# Fitting a nanobody to an oily, acid-edged patch of PDIA6

This site on PDIA6, from the lancelet Branchiostoma lanceolatum, poses two chemical problems at once. A helix and the tail beyond it offer methionines, leucines and a phenylalanine, which favor nonpolar company. Right beside them sit two glutamates, whose charges are costly to bury without a polar partner. A binder has to accommodate both.

Target sequence: MEITTGWFAVAFLAATVHALYGPADDVKELTAKNFKKMVVKSDEVWMVKFYSPGCAKSKKLVKEWKKAATALKGAVKVGAVDMDAHGSAAKPYKVSETPTIKVFGANKKKPTDYEGKMTAAAIEEAGMMAALMAGKFEL

Starting nanobody: QVQLQESGGGLVQAGGSLRLSCAASGSTFSNLVVGWYRQAPGKQRELVAVIYNELSGQADSVKGRFTISRDNAKNTVYLQMDSLRPEDTAVYYCNAFDWRSLRDSYWGQGTQVTVSS

Co-folded model of the target and the binder:
């Protein structure tokens, strides 16, 4: 019951937290400092999840979010904002609950809410629609 | 291999309505992104509305006036066009796009819509 767990147990817990959005993931961690440059000033279509680490719904979405990001690679950028640490990035977009998914298409000033199923398949379809609407495919 | 045939175009007065149909043969619309595009004389072809499974979207210029829908049993996609304006005059094209595979796209031959003032 005490903190006598070895270094390995602590490192494992820390590694588990970092593995949620690690360098091998196609999900980009977005911060208050980089959001404008990476999302707003970019020509890329973005899907952004605004989440809280303590939110059970946000935790359940992690695997599906990663899967969607990989499937959309090359067409849509997929990111995540920790609202506890970087909530000021969300102020222009009136994010009132977590998770909230916003789609930043051709008009970065007016992102749309994603209100579909929280599955990789549904998220991928919405991302593809946004990319098509933004003229990212030659037909 | 998908072949598309548009129908339902014609002449209509401003404020009127038309319903365009895009029927597919040779394969189904399953897993295809289906869109309506239009091209007025001297202008570039532009996206009007798109449907993919249960998702749909429309261009800002037709928002609230046009509705895209799909009938899988008839392998047909529809464009309901309400509150038509003279600037909606164009040839309307159906496109089917397979985004997951080779990103192949298939076009219909188009149907003329003319909106008189």
């Amino acid at each position: 019951m005490e903190i006598t767990t070895g270094w390995f147990a602590v490192a494992f817990l820390a590694a588990t937290v970092h593995a949620l959005y690690g360098p091998a993931d196609d999900v980009k961690e977005l911060t208050a400092k980089n959001f404008k440059k990476m999302v707003v000033k970019s020509d890329e279509v973005w899907m952004v999840k605004f989440y809280s680490p303590g939110c059970a719904k946000s935790k359940k979405l992690v695997k599906e979010w990663k899967k969607a990001a990989t499937a959309l690679k090359g067409a849509v950028k997929v990111g995540a904002v920790d609202m506890d640490a970087h909530g000021s990035a969300a102020k222009p977009y009136k994010v009132s609950e977590t998770p909230t998914i916003k789609v930043f298409g051709a008009n970065k000033k007016k992102p749309t809410d994603y209100e579909g199923k929280m599955t990789a398949a549904a998220i991928e379809e919405a991302g593809m629609m946004a990319a098509l609407m933004a003229g990212k495919f030659e037909l | 291999q998908v072949q598309l045939q548009e129908s339902g175009g014609g002449l209509v007065q401003a404020g009127g309505s038309l319903r365009l149909s895009c029927a597919a043969s040779g394969s189904t619309f399953s897993n295809l992104v289906v869109g309506w595009y239009r091209q007025a004389p001297g202008k570039q072809r532009e996206l009007v509305a798109v449907i993919y499974n249960e998702l749909s979207g429309q261009a800002d210029s037709v928002k609230g006036r046009f509705t895209i829908s799909r009938d899988n049993a008839k392998n047909t996609v529809y464009l309901q066009m309400d509150s038509l304006r003279p600037e909606d005059t164009a040839v309307y094209y159906c496109n089917a796009f397979d985004w997951r595979s080779l990103r192949d796209s298939y076009w219909g031959q188009g149907t003329q819509v003319t909106v008189s003032s």

Numbering runs sequentially along each chain and follows no antibody scheme. Mutations are always in the nanobody, and each variant is compared with the parent, the best design so far. All structures and binding outcomes here are computer predictions, not measurements.

At the start, the nanobody's CDR2 loop lies against the target's Glu125, Met129 and Leu132. CDR3 reaches Glu124, Met128, Leu132, Phe137 and Leu139, while the framework touches Met133 and Leu139.

## 1. What does Ser56Asn + Ser105Asn do?

Ser56 in CDR2 grazes the target's Met129, and Ser105 in CDR3 rests on Leu139.

Result: Computed binding goes up, and this variant becomes the parent. Asn56 and Asn105 only brush those same residues, and the nanobody's Tyr37 loses Leu139, so the contacts don't explain the gain.

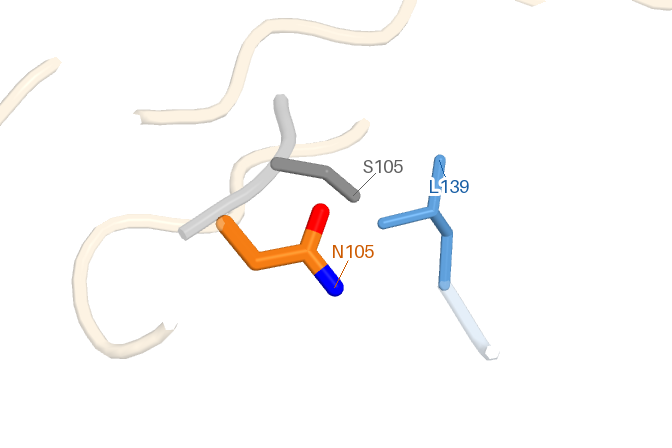
Ser105Asn beside Leu139, with the old side chain gray, the new one orange and target residues blue. These views use one predicted model apiece and draw its polar contacts as dashes; the text counts only contacts that most of the models share.

## 2. How does Tyr52Trp + Leu55Asp fare?

Both CDR2 residues lie against the target's Glu125.

Result: The variant is predicted to bind far more weakly. No reliable pose emerges. Aspartate may be repelled by Glu125, or tryptophan may be too bulky.

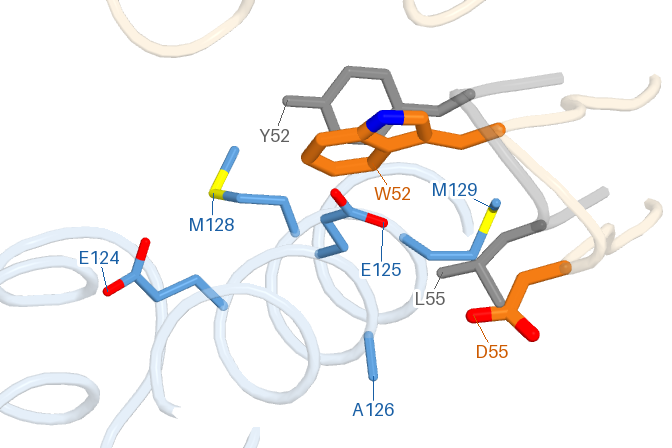
Tyr52Trp + Leu55Asp with the target's Glu124, Glu125 and Met129.

## 3. What about Tyr52Leu + Trp99Lys?

Tyr52 touches the target's Glu125, while Trp99 in CDR3 covers Glu124, Met128 and Phe137.

Result: The pair is expected to hurt. Leu52 adds Met128, and Lys99 keeps Met128 and forms a salt bridge with Glu125. However, the nanobody's Arg100 loses its bridge to Glu124, which may be a poor trade.

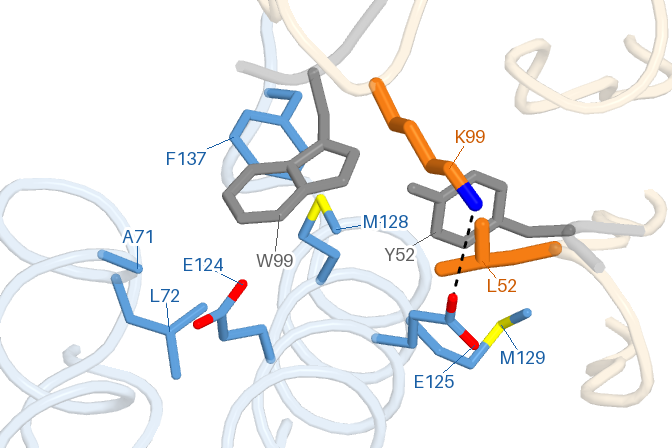
Tyr52Leu + Trp99Lys with the target's Glu124, Glu125, Met128 and Phe137.

## 4. Does Tyr52His + Leu102Met matter?

Tyr52 sits on the target's Glu125, and Leu102 in CDR3 on Phe137.

Result: Computed binding is about the same, so the parent stays. His52 adds a hydrogen bond to Glu125, and Met102 keeps Phe137. The new bond may merely replace one that the glutamate made with water.

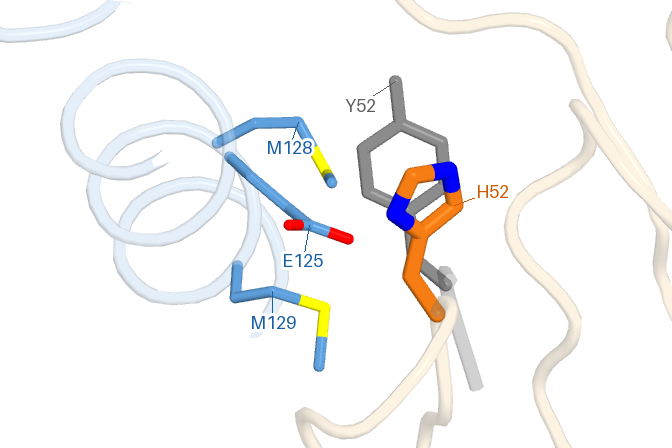
Tyr52His near the target's Glu125, Met128 and Met129.

## 5. What comes of Tyr52Val + Gly57Val?

Tyr52 contacts the target's Glu125, and Gly57 in CDR2 just reaches Met133.

Result: These mutations are predicted to impair binding. Val52 retains Glu125, and Val57 presses against Met129 and Met133. Glycine allows backbone shapes that valine resists, so the added contact may come with strain.

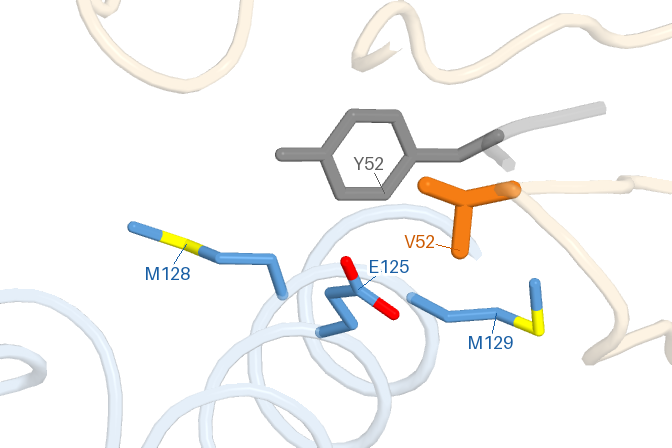
Tyr52Val with the target's Glu125, Met128 and Met129.

## 6. And Tyr52Leu + Asn56Thr + Ser101Asn?

Tyr52 leans on the target's Glu125, Asn56 skims Met129, and Ser101 in CDR3 has no lasting contact.

Result: The variant is predicted to bind more tightly and becomes the parent. The three positions keep their contacts, but others shift. The nanobody's Val33 gains Leu132, Tyr37 regains Leu139 and Phe97 gains Met128, while Val50 and Phe97 leave Leu132 and Leu102 leaves Phe137. A better overall seating may be responsible, though no single mutation can be credited.

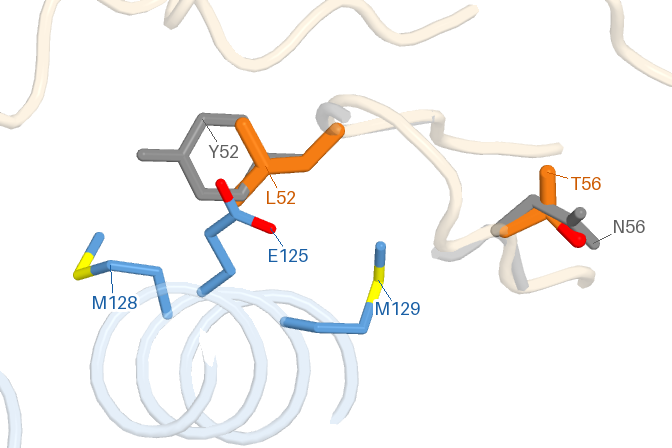
Tyr52Leu + Asn56Thr near the target's Glu125, Met128 and Met129, with the old binder laid onto the new pose.

## 7. What does Phe97Ile + Arg103Val change?

In CDR3, Phe97 nestles against the target's Met128 and Phe137. Arg103 hydrogen-bonds to the target backbone at Ala71 and Lys73.

Result: Computed binding goes down. Neither replacement holds a steady contact, and the nanobody's Asn105 loses Leu139. Isoleucine probably lacks the ring's reach, and valine's side chain cannot donate hydrogen bonds.

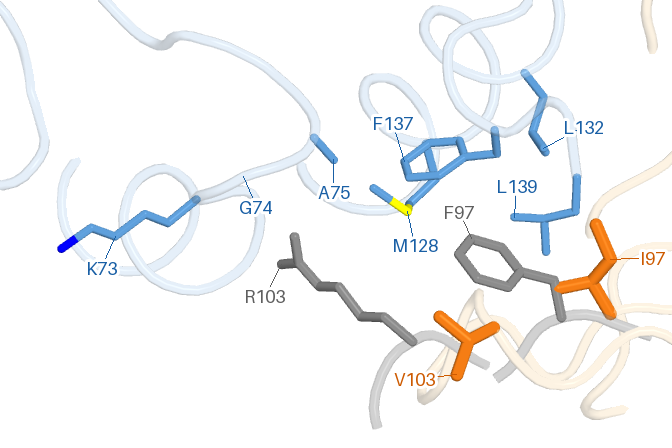
Phe97Ile + Arg103Val with the target's Lys73, Met128 and Phe137.

## 8. How does Leu55Phe + Arg103Ile do?

Leu55 lies across the target's Glu125 and Met129, and Arg103 bonds to the Ala71 and Lys73 backbone.

Result: The combination is expected to hurt. Phe55 keeps both contacts and adds Ala126, but Ile103 finds no steady partner. The lost hydrogen bonds plausibly outweigh the extra packing.

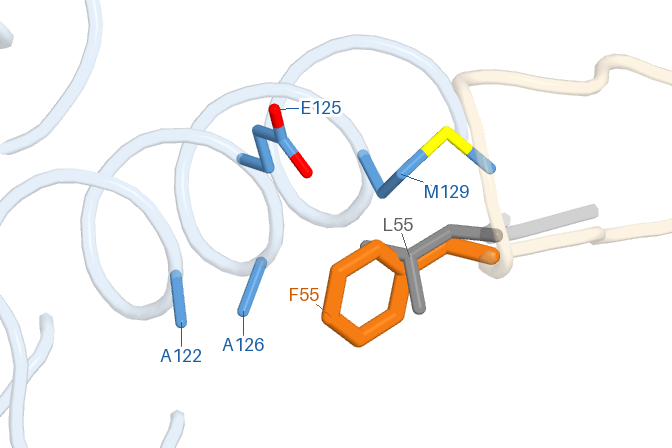
Leu55Phe with the target's Glu125, Ala126 and Met129.

## 9. What happens with Arg100Ile + Arg103Tyr?

Arg100 forms a salt bridge with the target's Glu124, and Arg103 holds the backbone at Ala71 and Lys73.

Result: Computed binding drops sharply. Neither new residue stays in touch with the target, and the nanobody's Leu55 and Phe97 lose Met129 and Met128, respectively. Removing two polar anchors together seems to loosen the oily contacts too.

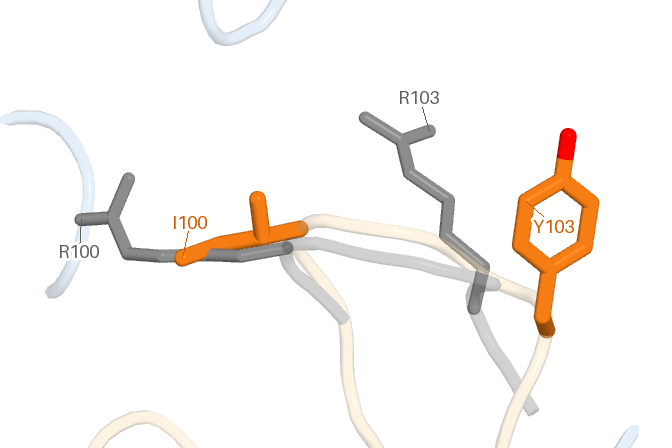
Arg100Ile + Arg103Tyr, with the old binder laid onto the new pose.

## 10. Where does Trp99Lys + Arg103Leu lead?

Trp99 now spans the target's Leu72, Glu124 and Met128, while Arg103 makes its backbone hydrogen bonds.

Result: The variant is predicted to bind more weakly. Leu103 has no stable contact. Lys99 bridges to Glu125, and the nanobody's Arg100 again loses Glu124. The new charge pair apparently cannot make up for the two lost arginine interactions.

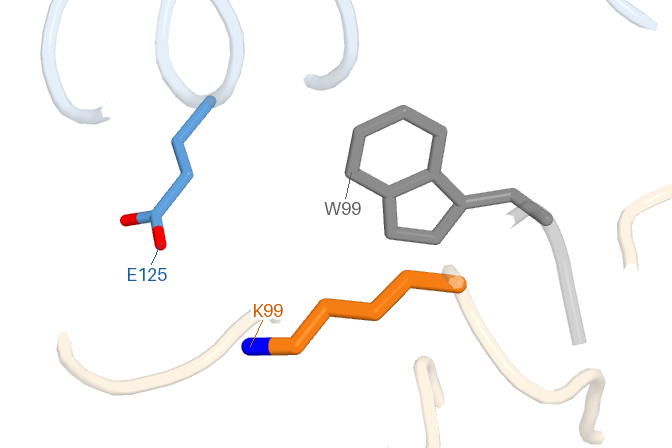
Trp99Lys near the target's Glu125, with the old binder laid onto the new pose.

## 11. What is the effect of Val50Phe + Leu52Ile?

In CDR2, Val50 touches the target's Met129 and Leu52 touches Glu125.

Result: The pair is predicted to impair binding. Phe50 spreads over Met129, Leu132 and Met133, and Ile52 adds Met129. The extra contacts don't explain the decline, although a large ring could crowd the helix.

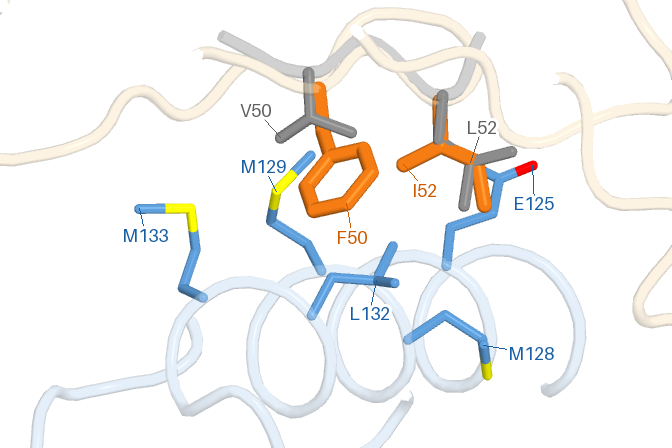
Val50Phe + Leu52Ile with the target's Glu125, Met129, Leu132 and Met133.

## 12. What about Val33Glu + Leu52Tyr + Phe97Arg?

Val33 in CDR1 meets the target's Leu132, Leu52 meets Glu125, and Phe97 meets Met128 and Phe137.

Result: This set is expected to hurt badly. The nanobody has no dependable placement. Earlier parents carried Tyr52, so the likelier cause is putting two charges against nonpolar surface, where they would shed water for little return.

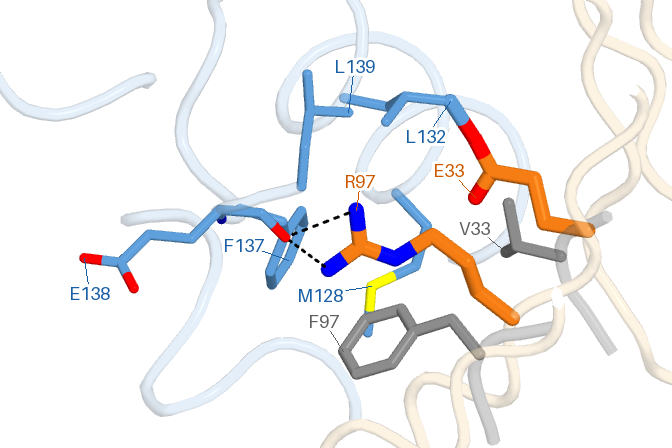
Val33Glu + Phe97Arg with the target's Met128, Leu132 and Phe137.

## 13. How does Val50Pro + Leu52Pro turn out?

Val50 rests against the target's Met129, and Leu52 against Glu125.

Result: Computed binding falls steeply. The model cannot settle on a pose. Proline restricts the backbone and lacks an amide hydrogen, so two close together may distort the strand leading into the CDR2 turn.

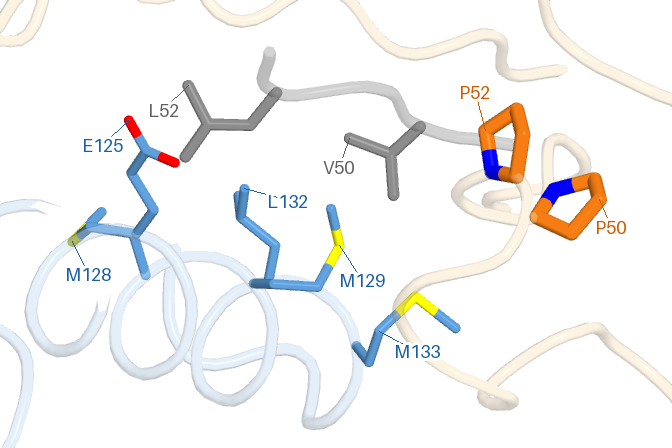
Val50Pro + Leu52Pro near the target's Glu125 and Met129, with the variant laid onto the parent's pose.

## 14. What does Val33Leu + Phe97Tyr + Arg100Leu do?

Val33 contacts the target's Leu132, Phe97 contacts Met128 and Phe137, and Arg100 pairs with Glu124.

Result: The variant is predicted to bind much more weakly. Leu33 keeps Leu132, Tyr97 trades Met128 for Leu139, and Leu100 hardly reaches Glu124. The missing salt bridge is a likely contributor, though the other changes may share the cost.

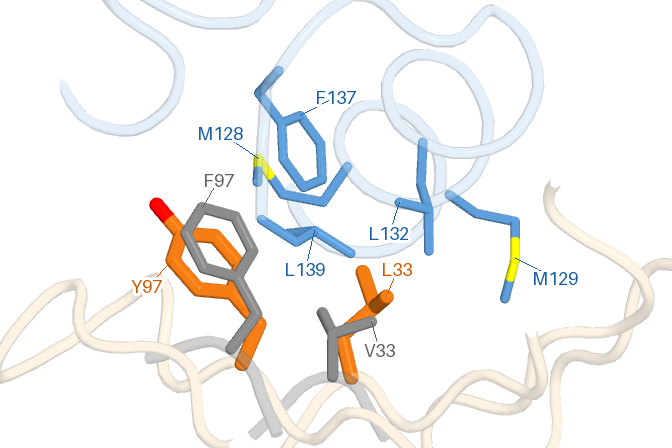
Val33Leu + Phe97Tyr with the target's Met128, Leu132, Phe137 and Leu139.

## 15. What follows from Ile51Lys + Trp99Asp?

Ile51 in CDR2 grazes the target's Met129. Trp99 covers Leu72, Glu124 and Met128.

Result: Computed binding is essentially unchanged, and the parent stays. Lys51 has no steady contact, and Asp99 keeps only Met128. Nearby packing rearranges, perhaps in compensation, while the arginine interactions survive. Tryptophan's large surface therefore seems dispensable, at least in this pairing.

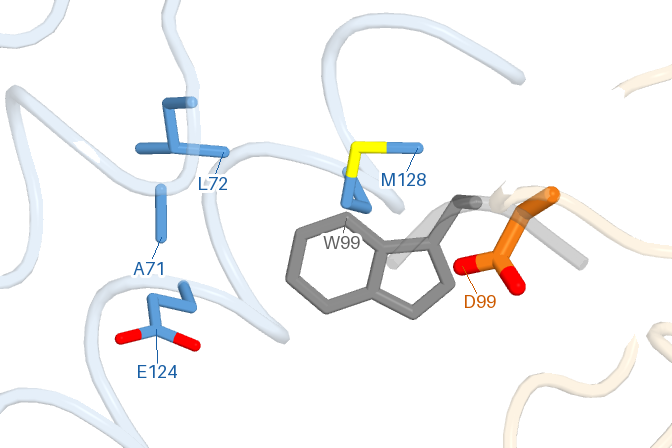
Trp99Asp with the target's Leu72, Glu124 and Met128.

## 16. How about Gly57Ser + Trp99Lys + Arg100Asp?

Gly57 skims the target's Met129 and Met133, Trp99 lies on Leu72, Glu124 and Met128, and Arg100 bridges to Glu124.

Result: Computed binding goes down. Ser57 settles against both methionines, Lys99 only brushes Met128, and Asp100 loses contact. Replacing the glutamate's positive partner with a like charge probably contributes.

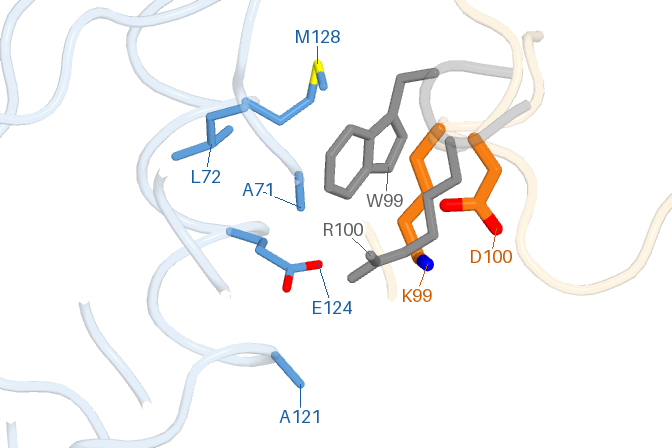
Trp99Lys + Arg100Asp with the target's Leu72, Glu124 and Met128.

## 17. What comes of Thr56Tyr + Gly57Arg + Leu102Val?

Thr56 lightly touches the target's Met129, Gly57 skims Met129 and Met133, and Leu102 now has no steady partner.

Result: The trio is expected to hurt. Positions 56 and 102 gain nothing, Arg57 lies on both methionines, and the nanobody's Phe97 loses Met128. As with valine and serine, a side chain at 57 may disturb the fit, though none is tested alone.

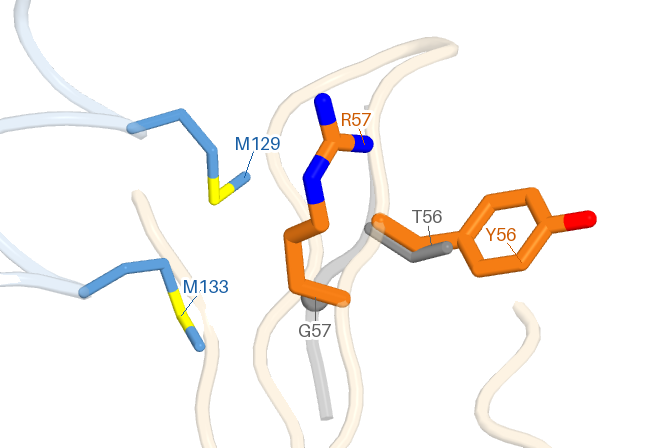
Thr56Tyr + Gly57Arg with the target's Met129 and Met133.

## 18. What does Leu52Ile + Gln58Tyr change?

Leu52 sits on the target's Glu125, and Gln58 in CDR2 just reaches Met133.

Result: The pair is predicted to improve binding and is carried forward. Ile52 touches Glu125, Met128 and Met129, while Tyr58 still only grazes Met133. The nanobody's Trp99 gains Ala71, although Val33, Leu55 and Phe97 each lose a contact. Isoleucine may fit the methionines well, which would point to Phe50 as the trouble in variant 11, but Tyr58 could also contribute.

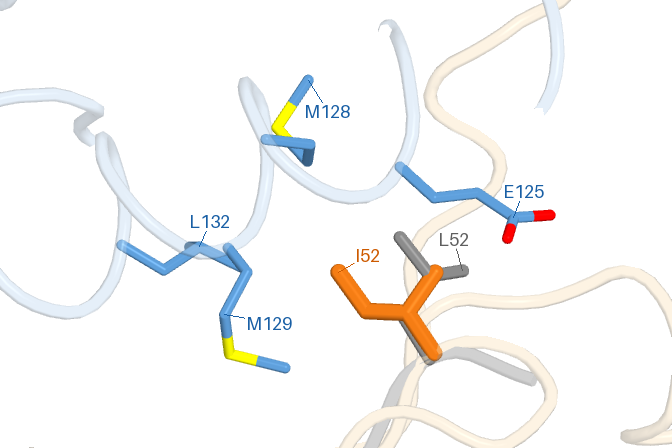
Leu52Ile with the target's Glu125, Met128, Met129 and Leu132.

## The best design

Variant 18 is the best overall, carrying Tyr52Ile + Ser56Thr + Gln58Tyr + Ser101Asn + Ser105Asn relative to the start. It is predicted to bind far more tightly than the starting nanobody, with moderate confidence in the modelled interface.

Final sequence: QVQLQESGGGLVQAGGSLRLSCAASGSTFSNLVVGWYRQAPGKQRELVAVIINELTGYADSVKGRFTISRDNAKNTVYLQMDSLRPEDTAVYYCNAFDWRNLRDNYWGQGTQVTVSS

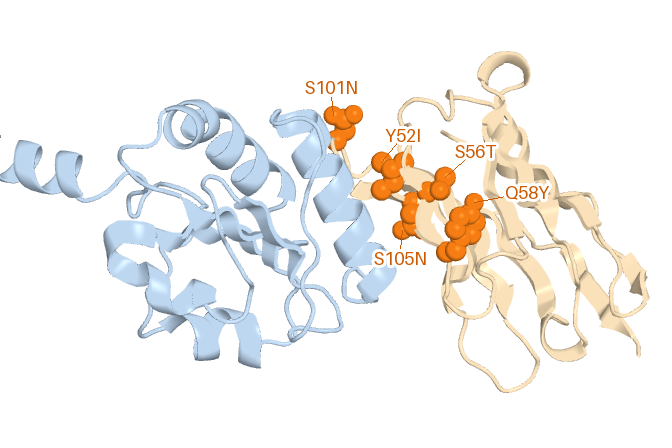
The final complex, with the target pale blue, the binder pale orange and side chains that differ from the start as orange spheres.

## What this target wants

The predictions favor polar anchors beside a nonpolar core. The nanobody's Arg100 pairs with the target's Glu124, Arg103 bonds to the backbone at Ala71 and Lys73, and Asn53 hydrogen-bonds to Glu125. Every variant replacing either arginine has weaker computed binding, though always alongside other mutations.

Along the target helix, the predictions favor moderately sized aliphatic side chains: Val50 on Met129, Ile52 on Glu125, Met128 and Met129, Leu55 on Glu125 and Ala126, and framework Leu47 on Leu132 and Met133. At the target's tail, Phe97 covers Phe137 and Leu139, with Tyr37 and Asn105 also meeting Leu139. Trp99 contributes broad packing but appears more replaceable.

The predictions argue against charges at nanobody positions 33 and 97, prolines at 50 and 52, a bulky ring at 50, lysine at 99, the Trp52 and Asp55 pairing, and replacing Gly57. These warnings all come from combined mutations. Together they suggest preserving the arginine anchors and seeking a snug fit, since extra contacts often bring no predicted gain.